How can a small protein grip a surface that mixes oily side chains, hydroxyl groups and charges? Covering the oily parts is favorable, but any polar group buried with them needs a partner to replace the water it loses. Here a nanobody faces that problem on a DUF3219 domain-containing protein from Marinococcus, at a site formed by a helix, a strand and nearby loops.

Target sequence: MIYIDSRAFQEETLRRYDRTEEGKQLVEFTFLVTHEEYHDVTVLLYENDFNVQVGESEPFQAEILQYSTDTVNLYEPGSRSRYTLALIEKLTEEPQLFG

Starting nanobody: QVQLQESGGGLVQAGGSLRLSCAAAGRTYYIQMMGWFRQAPGKEREFVGTMFIDFNITYYADSVKGRFIISRDNAKNTVYLQMNSLKPEDTAVYYCAAIAEDDETNRIKNYWGQGTQVTVSS

Folding the sequences together gives this model.
């Protein structure tokens, strides 16, 4: 189970979960998107800044490294699109405010 | 770096039509998706519709399905929102958004326009 901003996604395949040469967390997984889920998934992609938790691991802030889909018949009831999503950790460099 | 500029907003009577444009300018990039969001006064920004550019496939929120049409020109840098059968409930600031790969870093970035006002009078 992969959580993105507290939404649970049941991965079909966990292709990668490790660190890049630069030490950033990287997760790549596939999941199925139903007709009813397209709205929320599309909004998520446009936000492109989210908290990711893989199972019970420590969460990390991420952005999209790459995505792809193999089927896009979004209006057919019962259809499912397979998304492949690769998420990479963001560096946290925001100024710290004391107030 | 990438700048999105909306145009075509204005005042229109209920039942009328408007066509919004969103032009992308700036550094070289690969646009994967372009779409539209809107925000009415006192409400959260809501999804209107998107186009998956390489597949030329569109997806719309239920509230606008059948009335709004997203299209693009062959140059890939401009998308349109044709809004038909407008209702007072469509009154909002409309924002263009894009997901694009930056050719310098090969990272996915999201971009947002400044918005264009659409007002539908009854």

All structures and effects on binding described here come from computation, with nothing measured. Residues are numbered sequentially along each chain, without an antibody numbering scheme.

At the start, the nanobody's Met33, Phe37, Thr50, Ala97 and Ile99 gather around target Tyr46, and its Phe47 lies along the same helix. CDR2 reaches the target loop leading to Tyr75, while CDR3 meets the strand at Glu63 and Ile64. Every mutation is in the nanobody, and each candidate is built from and compared with the best design so far.

Q: Would p.Tyr30Ser, in CDR1, make the nanobody worse or better at binding the target?

A: Neither, by prediction. Neither the large ring nor the small serine makes a lasting contact with the target, so there seems little to gain or lose. Tyr30 stays.

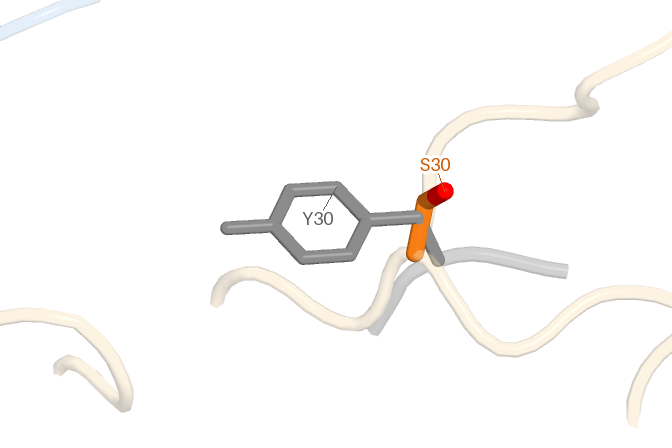
The p.Tyr30Ser site has no target residue near enough to draw; close-ups show old side chains in gray, new ones in orange and target residues in blue. Dashes in these pictures mark polar contacts in a single prediction; the description keeps to bonds found in a majority of the models.

Q: True or false: p.Ile99Leu, in CDR3, would boost affinity for the target.

A: True, predicted affinity goes up, and Leu99 is kept. Both isomers rest against target Leu45 and Tyr46, but leucine branches farther from the backbone, which may suit this oily patch. Nanobody Arg107 also gains packing against target Glu63 and Ile88 and a hydrogen bond to the backbone of Glu89.

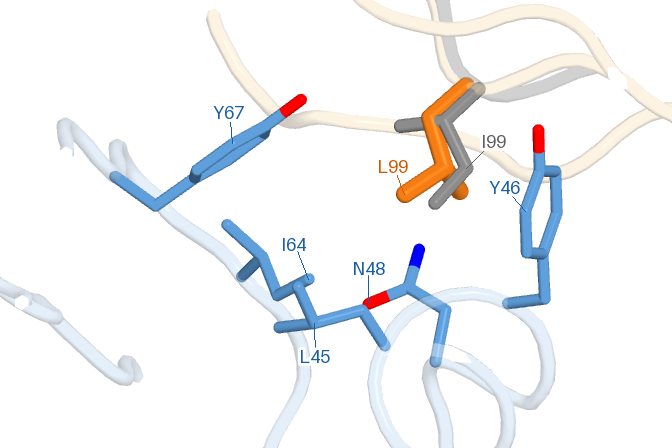
The p.Ile99Leu site, with target Leu45, Tyr46, Asn48, Ile64 and Tyr67.

Q: Is the effect of p.Thr105Val/p.Asn110Trp, both in CDR3, enhancing, neutral or detrimental?

A: Strongly detrimental in the prediction, which finds no reliable bound arrangement. Thr105 had touched target Leu91, while Asn110 had hydrogen-bonded to the backbone of target Tyr46 and Glu47. A bulky tryptophan may not fit at that helix end, though either mutation could be responsible. Both are dropped.

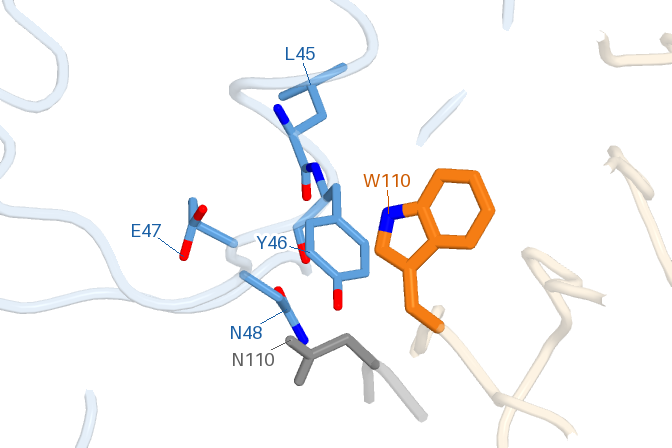
The p.Asn110Trp site, with target Leu45, Tyr46, Glu47 and Asn48.

Q: Is it true that p.Tyr59Met/p.Leu99Phe would leave binding unaffected?

A: No, binding is predicted to drop, and neither is kept. In CDR2, Met59 still touches target Tyr38 and reaches His39 and Tyr75, but lacks the tyrosine's hydrogen bond to the backbone of target Leu74. Phe99 adds contacts with target Ile64 and Tyr67, while nanobody Arg107 loses its recent gains. Touching more residues need not mean fitting better.

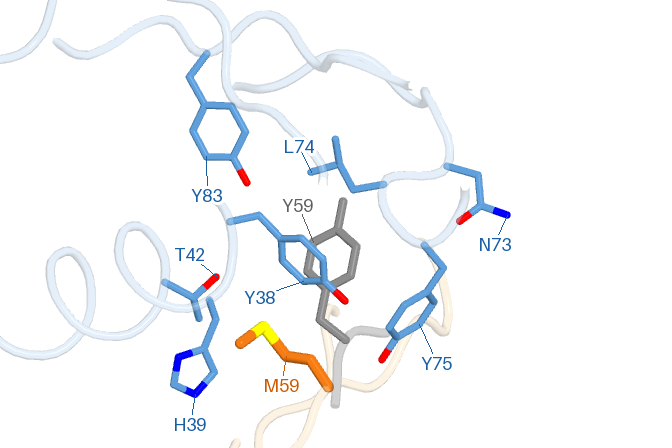
The p.Tyr59Met site, with target Tyr38, His39, Leu74 and Tyr75.

Q: Would the p.Gln32Asn variant, altered in CDR1, outcompete the best design so far?

A: Plausibly yes, since it is predicted to bind better, and Asn32 is carried forward. The amide is one carbon shorter and still lies against target Tyr67. A less flexible side chain may cost less to hold in place, but the contacts do not explain the gain; nanobody Asn110 even loses its bond to target Glu47.

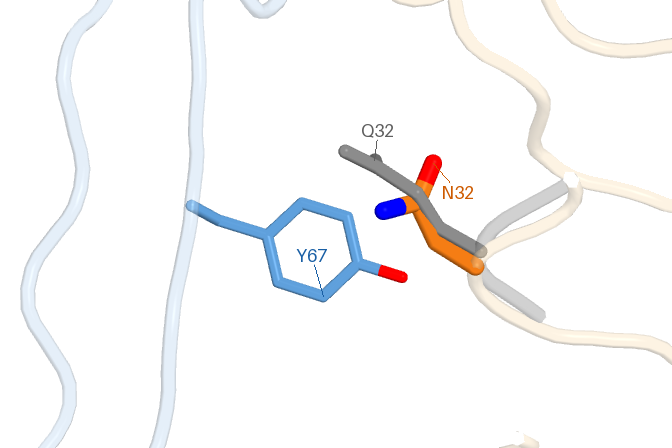
The p.Gln32Asn site, with target Tyr67.

Q: Good or bad for binding: p.Glu101Tyr, in CDR3?

A: Neither, as modelled, so Glu101 remains. Neither side chain settles against the target. Elsewhere, nanobody Asn110 regains its bond to target Glu47 and Arg107 lets go of target Glu89 and Leu91, with no clear net effect.

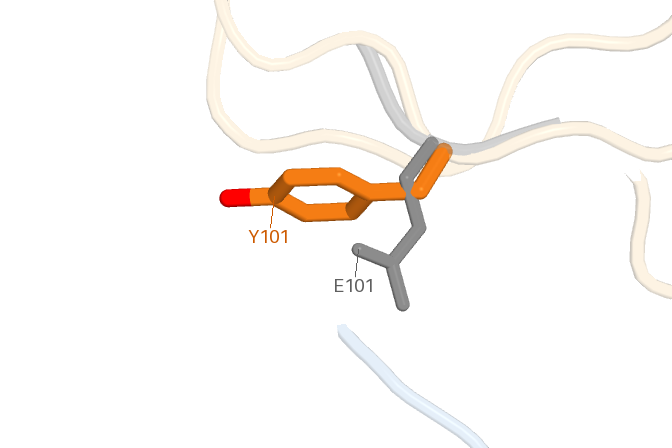
The p.Glu101Tyr site, with no target residue near enough to draw.

Q: Hypothetically, would p.Asn32Asp weaken or strengthen binding?

A: It is predicted to weaken it, and Asn32 stays. Aspartate has nearly the same shape and still touches target Tyr67, so charge is the likely difference: a carboxylate is costly to shield from water beside an aromatic ring. Nanobody Arg107 also comes near the similarly charged target Lys24 and loses touch with Glu89 and Leu91.

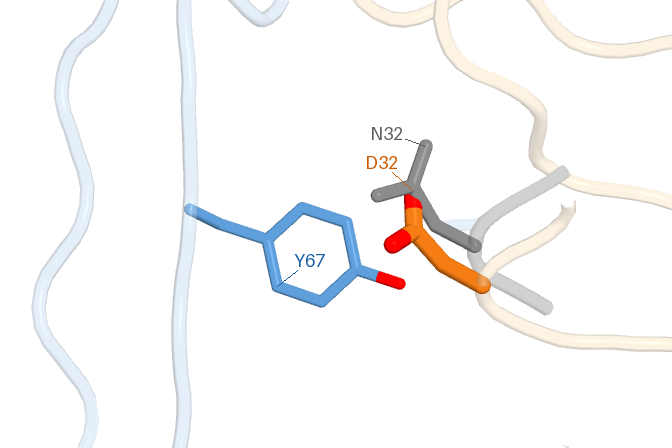
The p.Asn32Asp site, with target Tyr67.

Q: True or false: p.Gly35Pro/p.Thr50Leu would raise affinity.

A: False; predicted affinity falls steeply, no convincing complex forms, and both are discarded. The backbone of Gly35 in CDR1 and the side chain of Thr50 in CDR2 had each hydrogen-bonded to target Tyr46. Proline has no backbone NH and leucine has no hydroxyl, so either could spoil the space that receives this tyrosine.

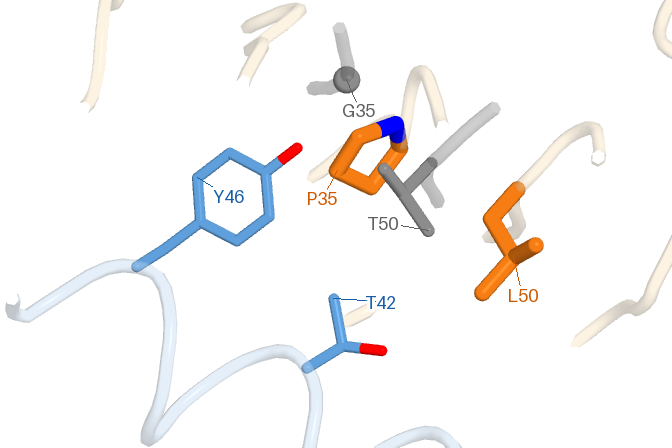
The p.Gly35Pro/p.Thr50Leu sites, with target Thr42 and Tyr46.

Q: How would you classify p.Tyr59His: enhancing, neutral or detrimental?

A: Detrimental, by a wide predicted margin, so Tyr59 stays. The tyrosine had packed against target Tyr38, Leu74 and Tyr75 and bonded to the Leu74 backbone. Histidine keeps only the Tyr38 contact. Its smaller, more polar ring apparently cannot bridge the target's helix and loop.

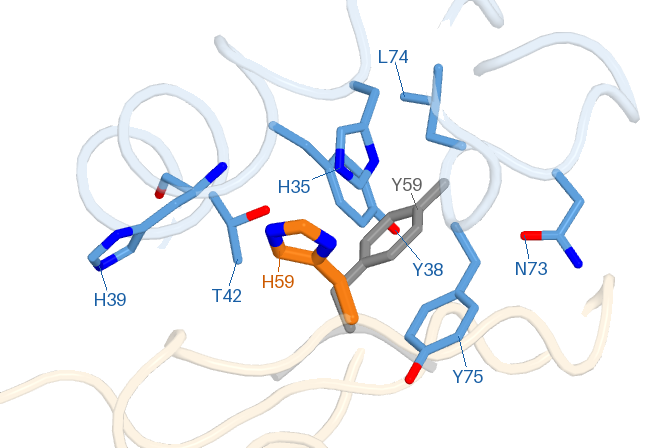
The p.Tyr59His site, with target Tyr38, His39, Leu74 and Tyr75.

Q: Would binding be unaffected by p.Asn32Met/p.Tyr59Thr?

A: No, it is expected to drop, and the pair is set aside. Met32 adds packing with target Ile64 and a backbone hydrogen bond to Tyr67, but the short Thr59 reaches only target Tyr38. Nanobody Met34 also loses its backbone bond to target Tyr46. Lost reach at position 59 is a plausible cause, although the two effects cannot be separated.

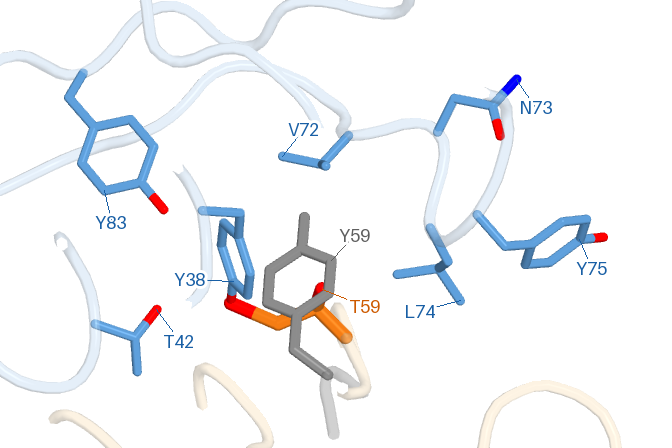
The p.Tyr59Thr site, with target Tyr38, Leu74 and Tyr75.

Q: Would the p.Phe55Asn variant, altered in CDR2, beat the best design so far to the target?

A: Plausibly not; they look evenly matched in the prediction. Phe55 leans on target Thr71, whereas asparagine only grazes target Thr69, Asp70 and Thr71. The ring seems to contribute little against this polar loop, but with no gain from replacing it, Phe55 remains.

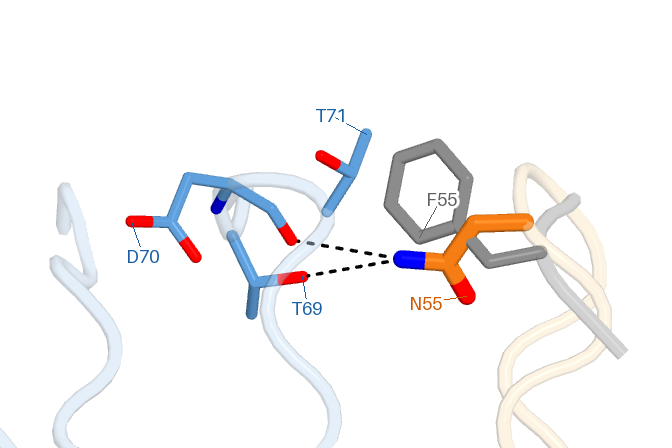
The p.Phe55Asn site, with target Thr69, Asp70 and Thr71.

Q: Is p.Tyr59Ala/p.Ile108His good or bad for binding?

A: Very bad, as computed, and both are dropped. In CDR3, His108 preserves the backbone bonds to target Asn48 and Ile64, adds packing on Tyr67 and bonds to the Leu65 backbone. Ala59, however, retains only target Tyr38. The loss resembles those of the other shortened side chains at 59, though His108 may share the blame.

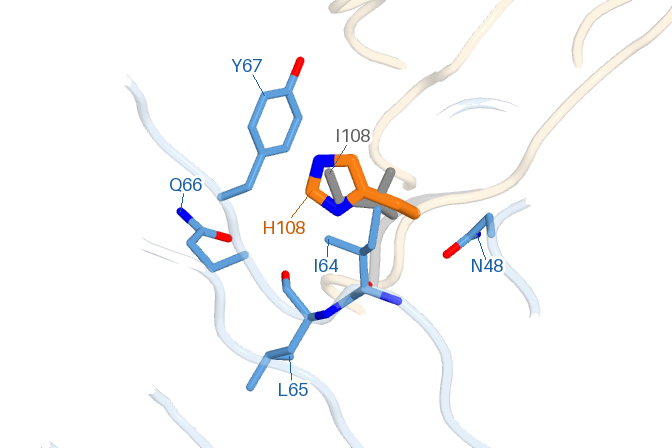
The p.Ile108His site, with target Asn48, Ile64, Leu65 and Tyr67.

Q: Would p.Phe52Ile/p.Ile57Tyr, both in CDR2, make this a worse binder or a better one?

A: Better, by prediction, and both are kept. Ile52 gives up the phenylalanine's contact with target Tyr67 and just brushes Tyr38. Where Ile57 touched only target Asn73, Tyr57 also covers Val72 and hydrogen-bonds to the Thr71 backbone. A ring tipped with a hydroxyl seems well suited to this loop, though neither mutation is tested alone. Nanobody Tyr59 trades target Leu74 for His39, so its Leu74 bond appears dispensable.

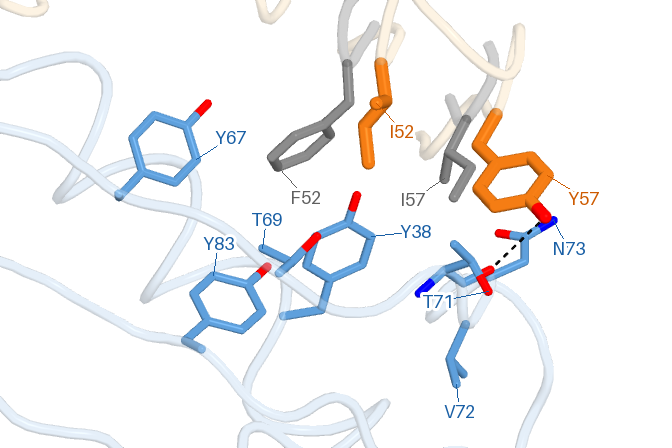
The p.Phe52Ile/p.Ile57Tyr sites, with target Tyr38, Tyr67, Thr71, Val72 and Asn73.

Q: True or false: p.Gly35Arg/p.Tyr59Trp would tighten binding.

A: False; predicted binding is much weaker, with no trustworthy placement on the target, so neither is kept. Arginine puts a long, charged side chain where glycine had closely approached target Tyr46. Tryptophan enlarges a ring already nestled among target Tyr38, His39 and Tyr75. Crowding at either position could account for the result.

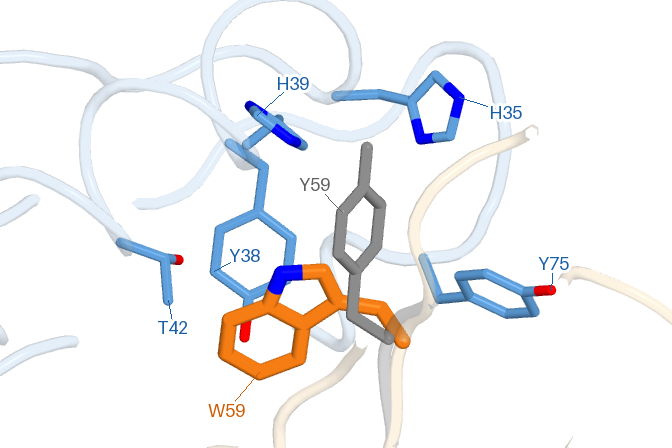
The p.Tyr59Trp site, with the variant laid onto the earlier design's pose beside target Tyr38, His39 and Tyr75.

Q: Enhancing, neutral or detrimental: p.Met34Val/p.Thr50Met?

A: Severely detrimental in the model, which again cannot dock the nanobody with confidence. Met34, in CDR1, had bonded to target Tyr46 through its backbone, which valine could in principle also do. Met50 is larger than threonine and lacks its hydroxyl. Suspicion therefore falls on position 50, without proof, and both mutations are discarded.

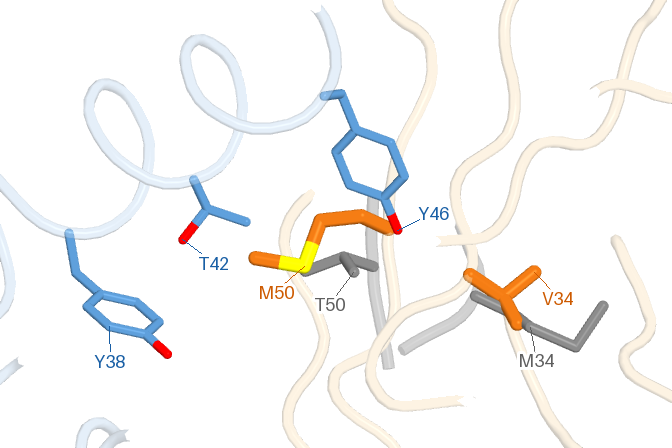
The p.Met34Val/p.Thr50Met sites, with target Tyr38, Thr42 and Tyr46.

Q: Is it true that p.Asn32His/p.Arg107Gly would make no difference to binding?

A: No, a large drop is predicted, and neither is kept. His32 touches target Tyr67 as asparagine did. Gly107 removes a positive charge near target Lys24, but also the salt bridge to Glu63 and the packing on Leu65, and it scarcely meets the strand. Losing that anchor and loosening CDR3 is a likely explanation, though His32 may contribute.

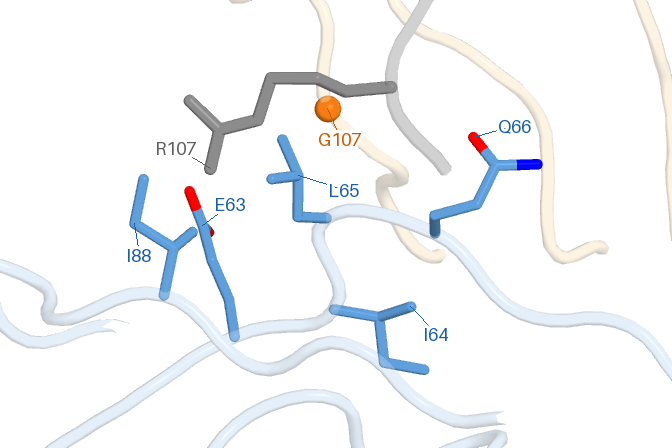
The p.Arg107Gly site, with target Glu63, Ile64, Leu65 and Ile88.

Q: Would the p.Phe55Met/p.Tyr57Asn variant outcompete the best design so far?

A: No, it is predicted to lose badly, and it is set aside. Met55 preserves the contact with target Thr71. Asn57 holds only target Asn73, giving up Val72 and the bond to the Thr71 backbone. Since position 55 tolerated a change earlier, the missing tyrosine is the likelier cause.

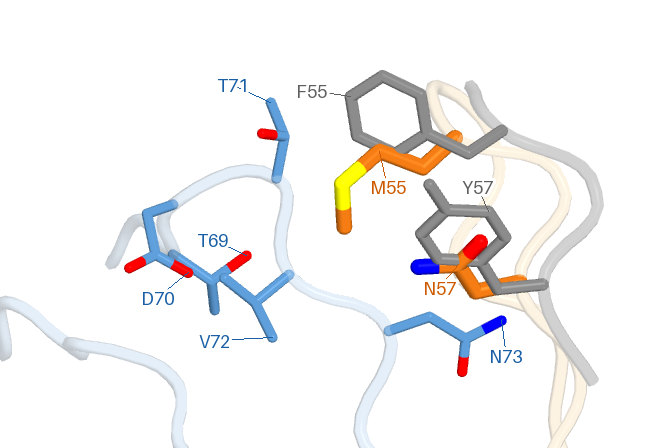
The p.Phe55Met/p.Tyr57Asn sites, with target Thr71, Val72 and Asn73.

Q: Good or bad for binding: p.Glu101Tyr/p.Asn110Thr?

A: Good, by prediction, and both are kept. Glu101 had grazed target Gln66, and Tyr101 makes no lasting contact. Thr110 keeps the hydrogen bond to the backbone of target Tyr46 and now packs against that residue, giving up Glu47 and Asn48. Threonine's hydroxyl and methyl could serve both purposes. It is the likelier contributor, since p.Glu101Tyr alone was neutral, albeit in an earlier design.

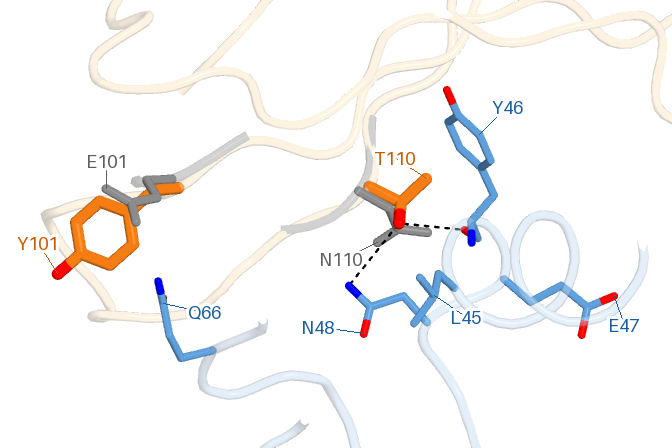
The p.Glu101Tyr/p.Asn110Thr sites, with target Tyr46, Glu47, Asn48 and Gln66.

This candidate is the best overall. It carries p.Gln32Asn/p.Phe52Ile/p.Ile57Tyr/p.Ile99Leu/p.Glu101Tyr/p.Asn110Thr, has a confidently modelled interface, and is predicted to bind far better than the starting nanobody.

Final nanobody: QVQLQESGGGLVQAGGSLRLSCAAAGRTYYINMMGWFRQAPGKEREFVGTMIIDFNYTYYADSVKGRFIISRDNAKNTVYLQMNSLKPEDTAVYYCAALAYDDETNRIKTYWGQGTQVTVSS

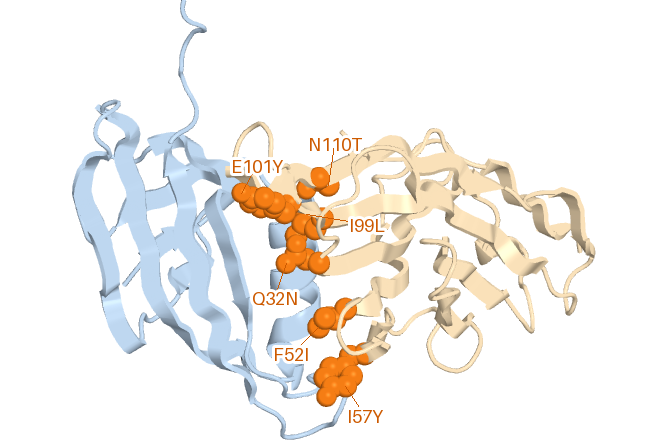
The whole final complex, with the target in pale blue, the nanobody in pale orange and side chains that differ from the start as orange spheres.

The predictions favor a binder that closely encloses target Tyr46. In the nanobody, that means small hydrogen-bonding partners at Gly35 and Thr50, hydrophobic walls from Met33, Phe37 and Leu99, and a compact Thr110 at the helix end, with Phe47 lying along the helix. They also favor Tyr59 between target Tyr38 and Tyr75, Tyr57 along the loop from Thr71 to Asn73, and a short, neutral Asn32 against target Tyr67. On the target's strand, the preferred design pairs Arg107 and Lys109 with Glu63 and bonds the backbone of Ile108 to Ile64.

Nanobody positions 30, 55 and 101 appear tolerant of the changes tried. The clearest things to avoid are a negative charge at 32 and histidine at 59. With less certainty, because the mutations came in pairs, the predictions also disfavor other replacements for Tyr59, added bulk at 35, 50, 99 or 110, and shortening Tyr57 or Arg107.